The starting design is an 89-residue helical minibinder that finds no well-defined position on its target, the endodeoxyribonuclease RusA from Pseudomonadota. None of the binders here has been made or assayed; structures and binding effects alike are computed.

Target sequence: MIYLELPWPPRELSPNHRAHYQAKARAVKSYRRLCMAFAYNARQELPAGKLLMKIEFCPPDRRARDDDNMLASFKAGRDGIADGLKVNDNRFATQFEVGEPVKGGLVKVLIEVVS

Starting binder sequence: MRDYLKKGFEEAEKAIKLLEKKYAGSGPELIMELESAVIQRLLRFILGLFDLDDKGEATEEKMEKVYKKYLEDLEEVAKDVLEERRRDQ

The first design carries F9Y, which adds a hydroxyl to Phe9 in the binder's first helix. With the starting placement uncertain, Phe9 has no assignable partners. The edit is predicted to be harmful, and the start remains the best design so far. The variant cannot be placed reliably either, so contacts offer no explanation.

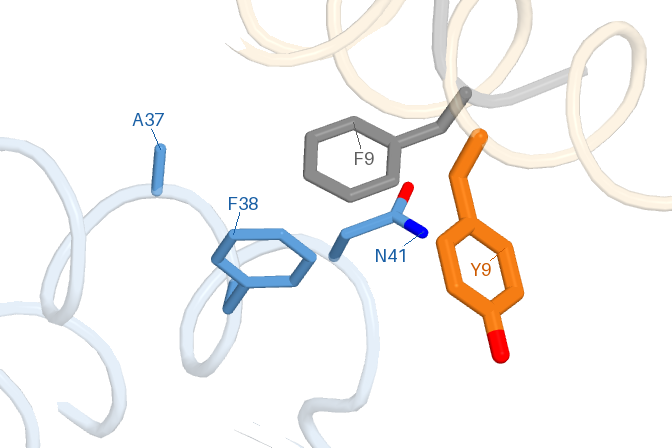
F9Y with target Ala37, Phe38 and Asn41, showing the old side chain in gray, the new in orange and target residues in blue. Throughout, dashed lines are the polar contacts of just the one model drawn; only those that persist from model to model count as bonds in the text.

R2E reverses the charge near the beginning of helix 1, where Arg2 likewise has no assignable contacts. Predicted binding is improved, and this becomes the best design so far. The binder now takes a definite position, with its Glu2 against target Tyr40. An acid may suit this spot better than a base because target Arg43 lies nearby.

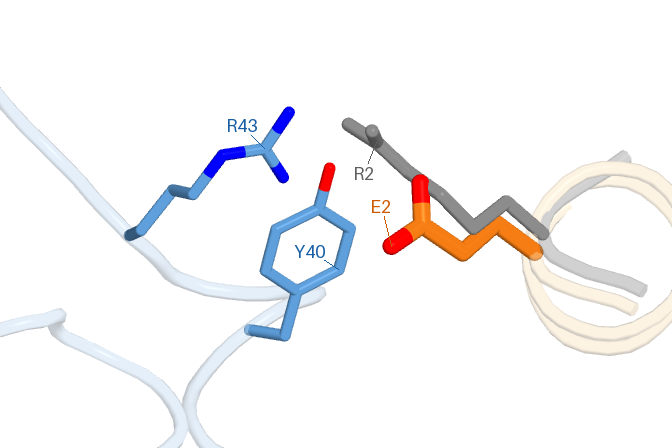
R2E, shown with target Tyr40 and Arg43.

F9L trades an aromatic ring for a smaller, branched side chain. In the best design so far, binder Phe9 rests on Ala37, Phe38 and Asn41 of a target helix. The result is a large predicted loss, so Phe9 stays. The variant has no dependable placement, which suggests that leucine cannot cover this patch as the flat ring does.

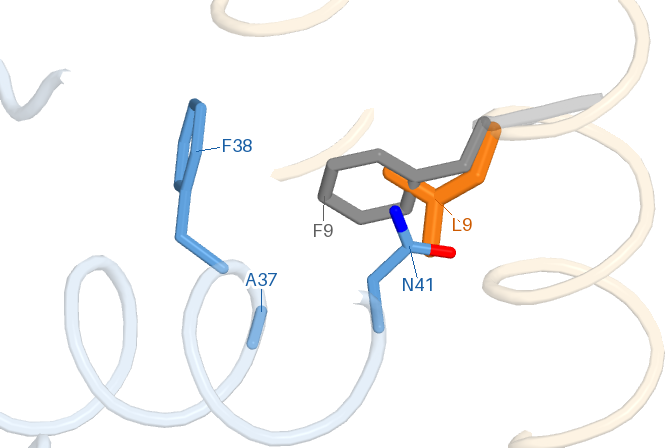
F9L overlaid on the earlier design's pose, with target Ala37, Phe38 and Asn41.

In helix 2, L47F enlarges binder Leu47, which only grazes target Ser30 and Leu34. Predicted binding is essentially unchanged, and the edit is not carried forward. Phe47 lies against target Leu34, and binder Phe50 also reaches that residue, but the extra nonpolar contact appears to add little.

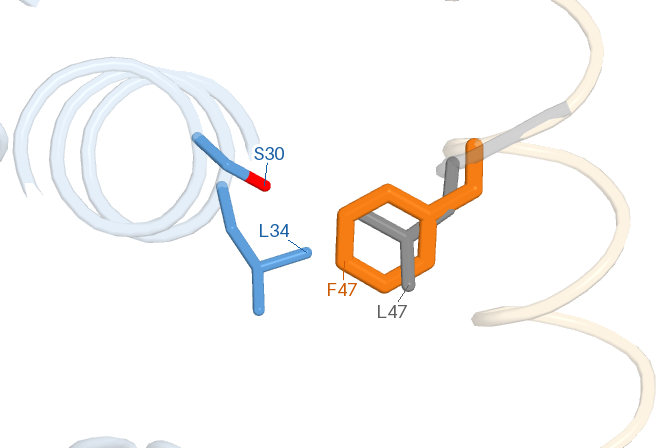
L47F beside target Ser30 and Leu34.

F50A cuts binder Phe50, which leans on target Arg33 from helix 2, down to a methyl group. This is predicted to be very harmful and is dropped. The model no longer settles on a bound arrangement. A ring can lie along an arginine's hydrocarbon stem and flat charged tip, and alanine probably offers too little surface to substitute.

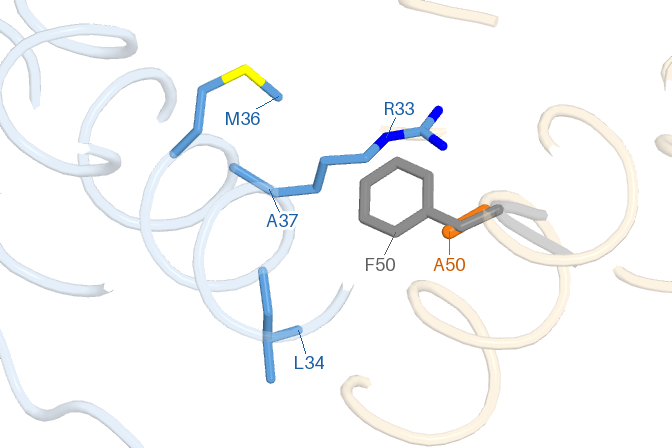
F50A overlaid on the earlier design's pose, with target Arg33, Leu34, Met36 and Ala37.

One helical turn back, I46V removes a single carbon from binder Ile46, which touches target Leu34. Predicted binding is sharply reduced, and Ile46 is retained. With valine, the binder's position becomes uncertain. Both residues are nonpolar and beta-branched, so the likely difference is isoleucine's longer reach.

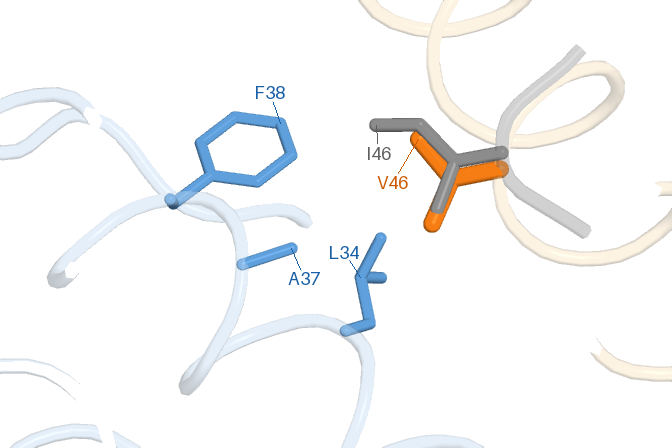
I46V with target Leu34, Ala37 and Phe38.

F50D replaces the binder ring lying on target Arg33 with a short acid. The edit brings a large predicted loss and is set aside. Aspartate could in principle pair with arginine, but no reliable complex emerges. Opposite charge seemingly does not make up for the missing ring.

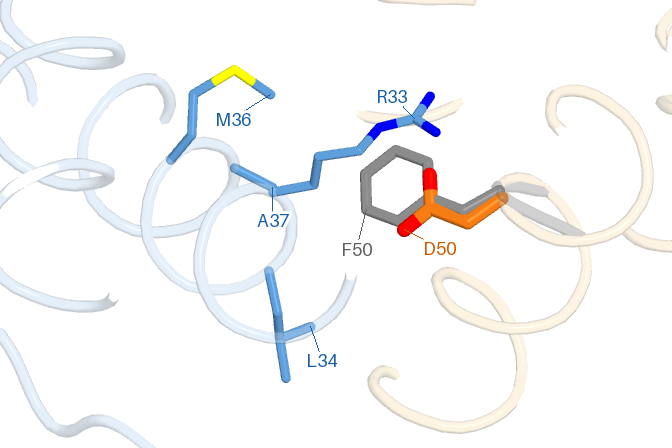
F50D overlaid on the earlier design's pose, near target Arg33, Leu34, Met36 and Ala37.

F50V puts a compact nonpolar side chain in place of the same ring over target Arg33. It is predicted to be strongly harmful, leaving Phe50 in place. Once more the binder lacks a clear position. Taken together, alanine, aspartate and valine suggest that this site needs the size or flat face of phenylalanine, beyond simple hydrophobicity.

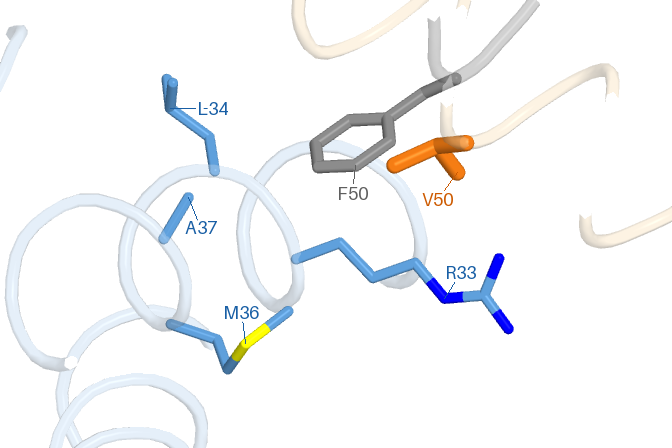
F50V with target Arg33, Leu34, Met36 and Ala37.

Farther along helix 2, D54L removes the charge of binder Asp54, which forms salt bridges with target Lys29 and Arg33. Predicted binding is greatly reduced, so Asp54 is kept. The variant yields no trustworthy contacts. Presumably leucine leaves these basic target residues without a countercharge they favor.

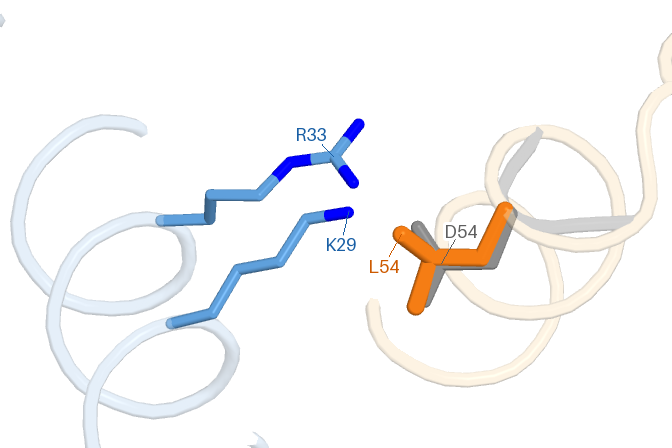
D54L overlaid on the earlier design's pose, with target Lys29 and Arg33.

E35R reverses a charge toward the other end of helix 2, where binder Glu35 has no consistent target partner. The outcome is a large predicted gain, and Arg35 joins Glu2 in the best design so far. Arg35 makes only light contact with Glu5 on a target strand. The benefit is plausibly electrostatic, since replacing repulsion with attraction does not require tight packing.

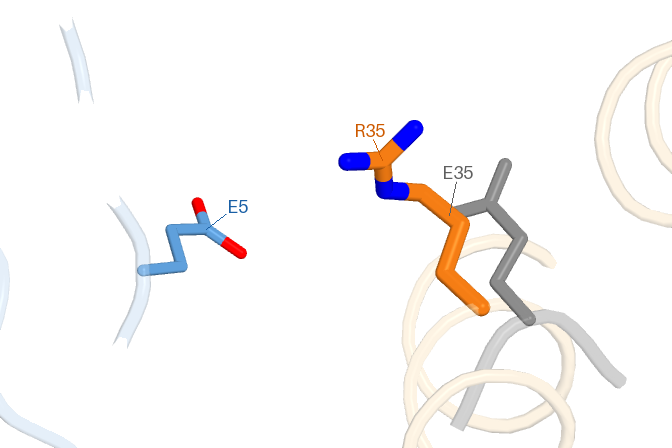
E35R and target Glu5.

The next design applies F9Y to this new background, where binder Phe9 sits against target Ala37, Phe38 and Asn41. The edit is predicted to be very harmful and is not adopted. The binder loses its defined placement. Tyrosine preserves the ring, so its hydroxyl is the likely problem, either crowding the site or being buried without a partner.

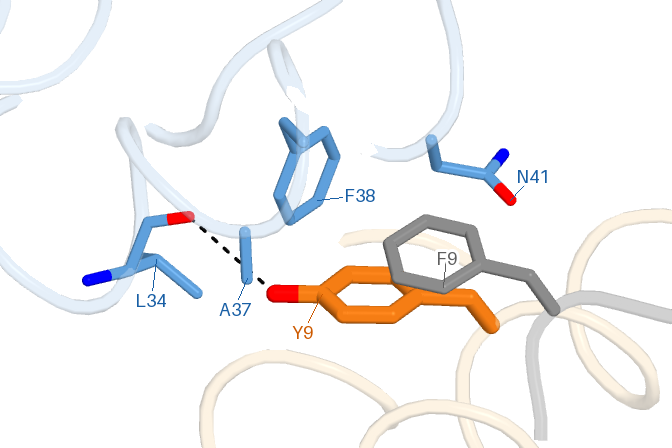
F9Y with target Leu34, Ala37, Phe38 and Asn41.

E2P substitutes proline for binder Glu2, which both hydrogen-bonds to target Tyr40 and lies against it. There is a large predicted loss, and Glu2 stays. Pro2 makes no lasting contact. Binder Leu43 leaves target Phe38 and binder Asp54 loses its bridge to target Lys29, while binder Leu42 meets Phe38 and binder Ser36 bonds to the backbone of target Lys103. Proline's constrained backbone may alter the start of helix 1, with effects across the interface.

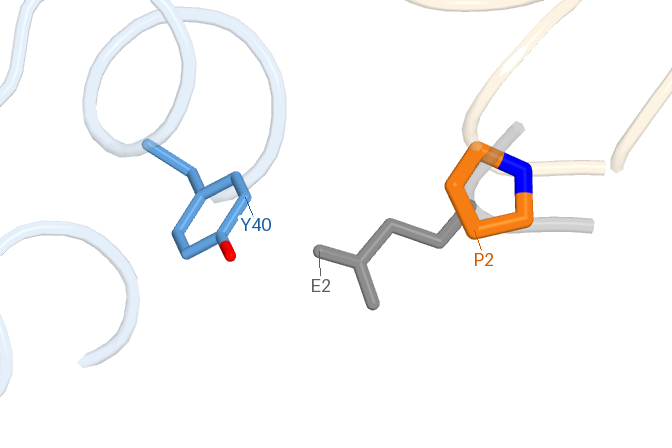
E2P next to target Tyr40.

D53E lengthens binder Asp53, a helix 2 acid paired with target Arg33, by one methylene. It is predicted to be helpful and enters the best design so far. Glu53 keeps the salt bridge. Binder Ile46 now reaches target Ala37 and binder Phe50 reaches target Met36, although binder Glu84 loses its bridge to target Lys103. The longer acid may hold the arginine while letting neighboring nonpolar residues sit more snugly.

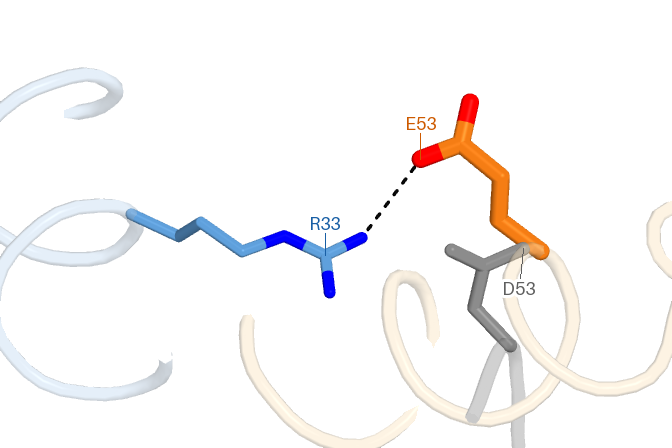
D53E with target Arg33.

E2R restores the starting residue in place of binder Glu2, which still rests on target Tyr40 and hydrogen-bonds to it. Predicted binding is much reduced, and the edit is discarded. Arg2 also bonds to Tyr40, but the binder shifts. Its Leu43, Ile46 and Phe50 lose target Phe38, Ala37 and Met36, respectively, while its Met32 gains target Val102 and Lys108 and its Ser36 bonds to the target Lys103 backbone. The hydrogen bond to Tyr40 is evidently not enough, and positive charge here again looks unfavorable.

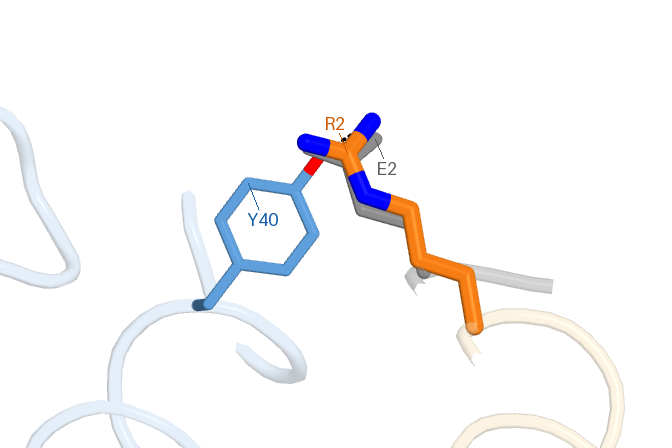
E2R beside target Tyr40.

L43A shrinks binder Leu43, which contacts target Pro7 and Phe38 from the middle of helix 2. This gives a predicted gain, and the variant becomes the best design so far. Ala43 touches target Pro7 and Leu34. The binder also engages a target loop, with its Met32 on Val102, its Glu33 on Lys103 and its Ser36 hydrogen-bonded to the Gly105 backbone. In exchange, binder Glu2 and Phe50 stop packing against target Tyr40 and Met36, and the bridge from binder Asp54 to target Lys29 opens. Removing leucine's branched tip may let the helix settle toward the loop.

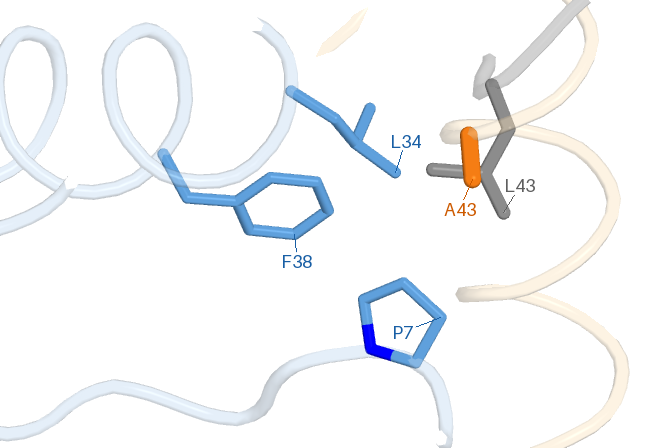
L43A among target Pro7, Leu34 and Phe38.

E2I puts a nonpolar residue in place of binder Glu2, whose remaining contact is the hydrogen bond to target Tyr40. The edit is predicted to be harmless, but with no advantage it is not kept. Ile2 has no persistent target contact, so the bond seems dispensable in this background. The earlier benefit of R2E may owe more to removing arginine than to adding glutamate.

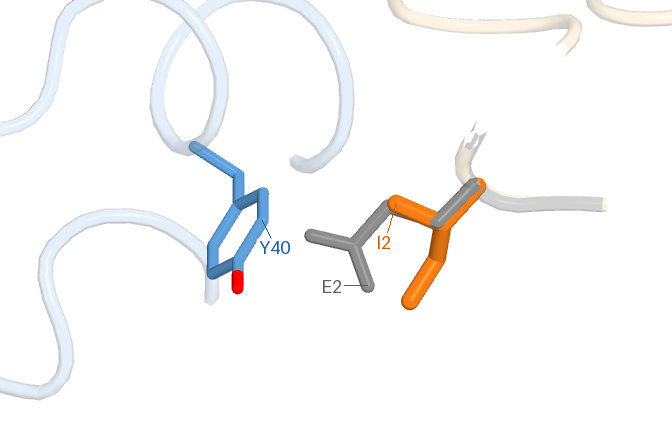
E2I with target Tyr40.

A43M introduces a long, flexible side chain where binder Ala43 meets target Pro7 and Leu34. Predicted binding is about the same, and Ala43 remains. Met43 keeps both partners, while binder Leu47 loses target Ser30 and binder Phe50 loses target Ala37. Since unbranched methionine is tolerated, leucine's drawback here is more likely shape than bulk alone.

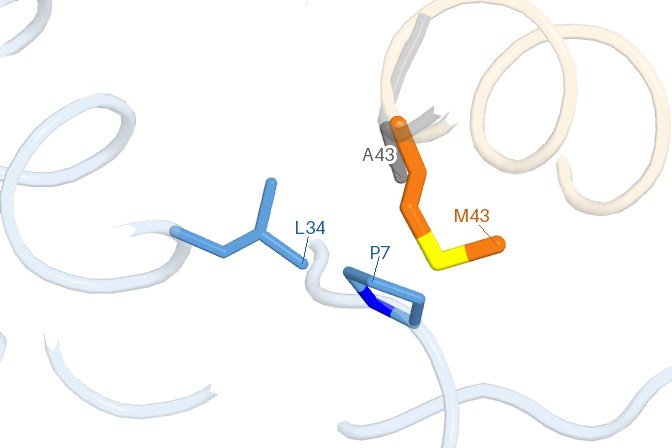
A43M near target Pro7 and Leu34.

Q40E turns the amide of binder Gln40, which brushes target Gly104 from helix 2, into an acid. There is no clear predicted gain or loss, and Gln40 is retained. Glu40 finds no regular partner, consistent with a peripheral position that contributes little.

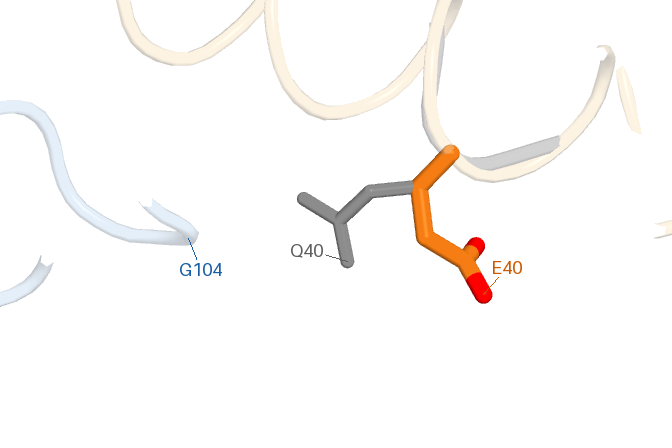
Q40E and target Gly104.

In helix 3, D88W swaps binder Asp88, which forms a salt bridge with target Lys103, for a bulky aromatic residue. Predicted binding is effectively unchanged, so Asp88 stays. Trp88 only skims Lys103, and binder Glu2 loses its hydrogen bond to target Tyr40. Both lost interactions may be worth little because water competes for polar groups at an interface's rim.

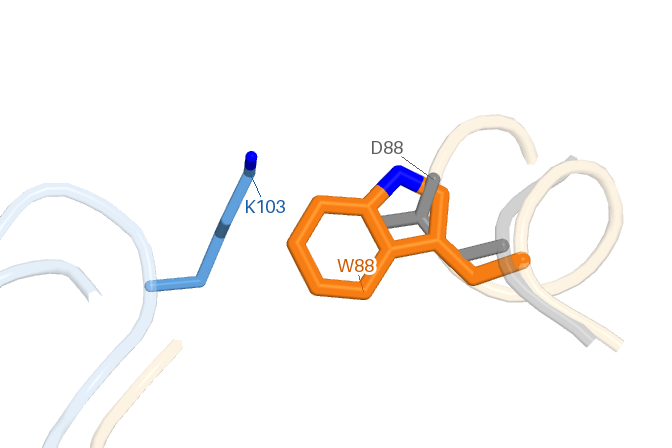
D88W with target Lys103.

The best design overall combines R2E, E35R, D53E and L43A. Its predicted binding is greatly improved over the start, and its modelled interface is well defined.

Final binder sequence: MEDYLKKGFEEAEKAIKLLEKKYAGSGPELIMELRSAVIQRLARFILGLFDLEDKGEATEEKMEKVYKKYLEDLEEVAKDVLEERRRDQ

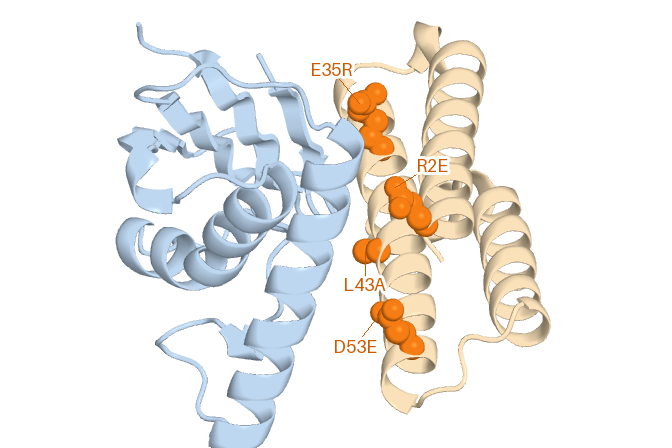
The whole final complex, with the target in pale blue, the binder in pale orange and side chains that differ from the start as orange spheres.

The predictions favor a binder that lays a nonpolar helix face across target Pro7, Leu34, Ala37 and Phe38. Binder Ile39, Leu42, Ala43, Ile46, Leu47 and Phe50 supply that face, with Phe9 joining from helix 1, although Ile39 and Leu42 are not probed by any edit. The demanding positions are 9 and 50, which favor phenylalanine, and 46, which favors isoleucine over valine. Position 43 does better with alanine than leucine and tolerates methionine, while position 47 accepts leucine or phenylalanine.

Around this core, the predictions favor complementary charge at both ends of helix 2. Binder Arg35 forms a salt bridge with target Glu5 in the final model, and acids at binder positions 53 and 54 pair with target Arg33, with glutamate preferred at 53. Binder Met32, Glu33 and Ser36 meet the target loop from Val102 to Gly105, though their individual worth is untested, and binder positions 40 and 88 appear permissive. The changes to avoid are smaller side chains at binder positions 9, 46 and 50, tyrosine at 9, glutamate at 35, leucine in place of the acid at 54, and arginine or proline at 2.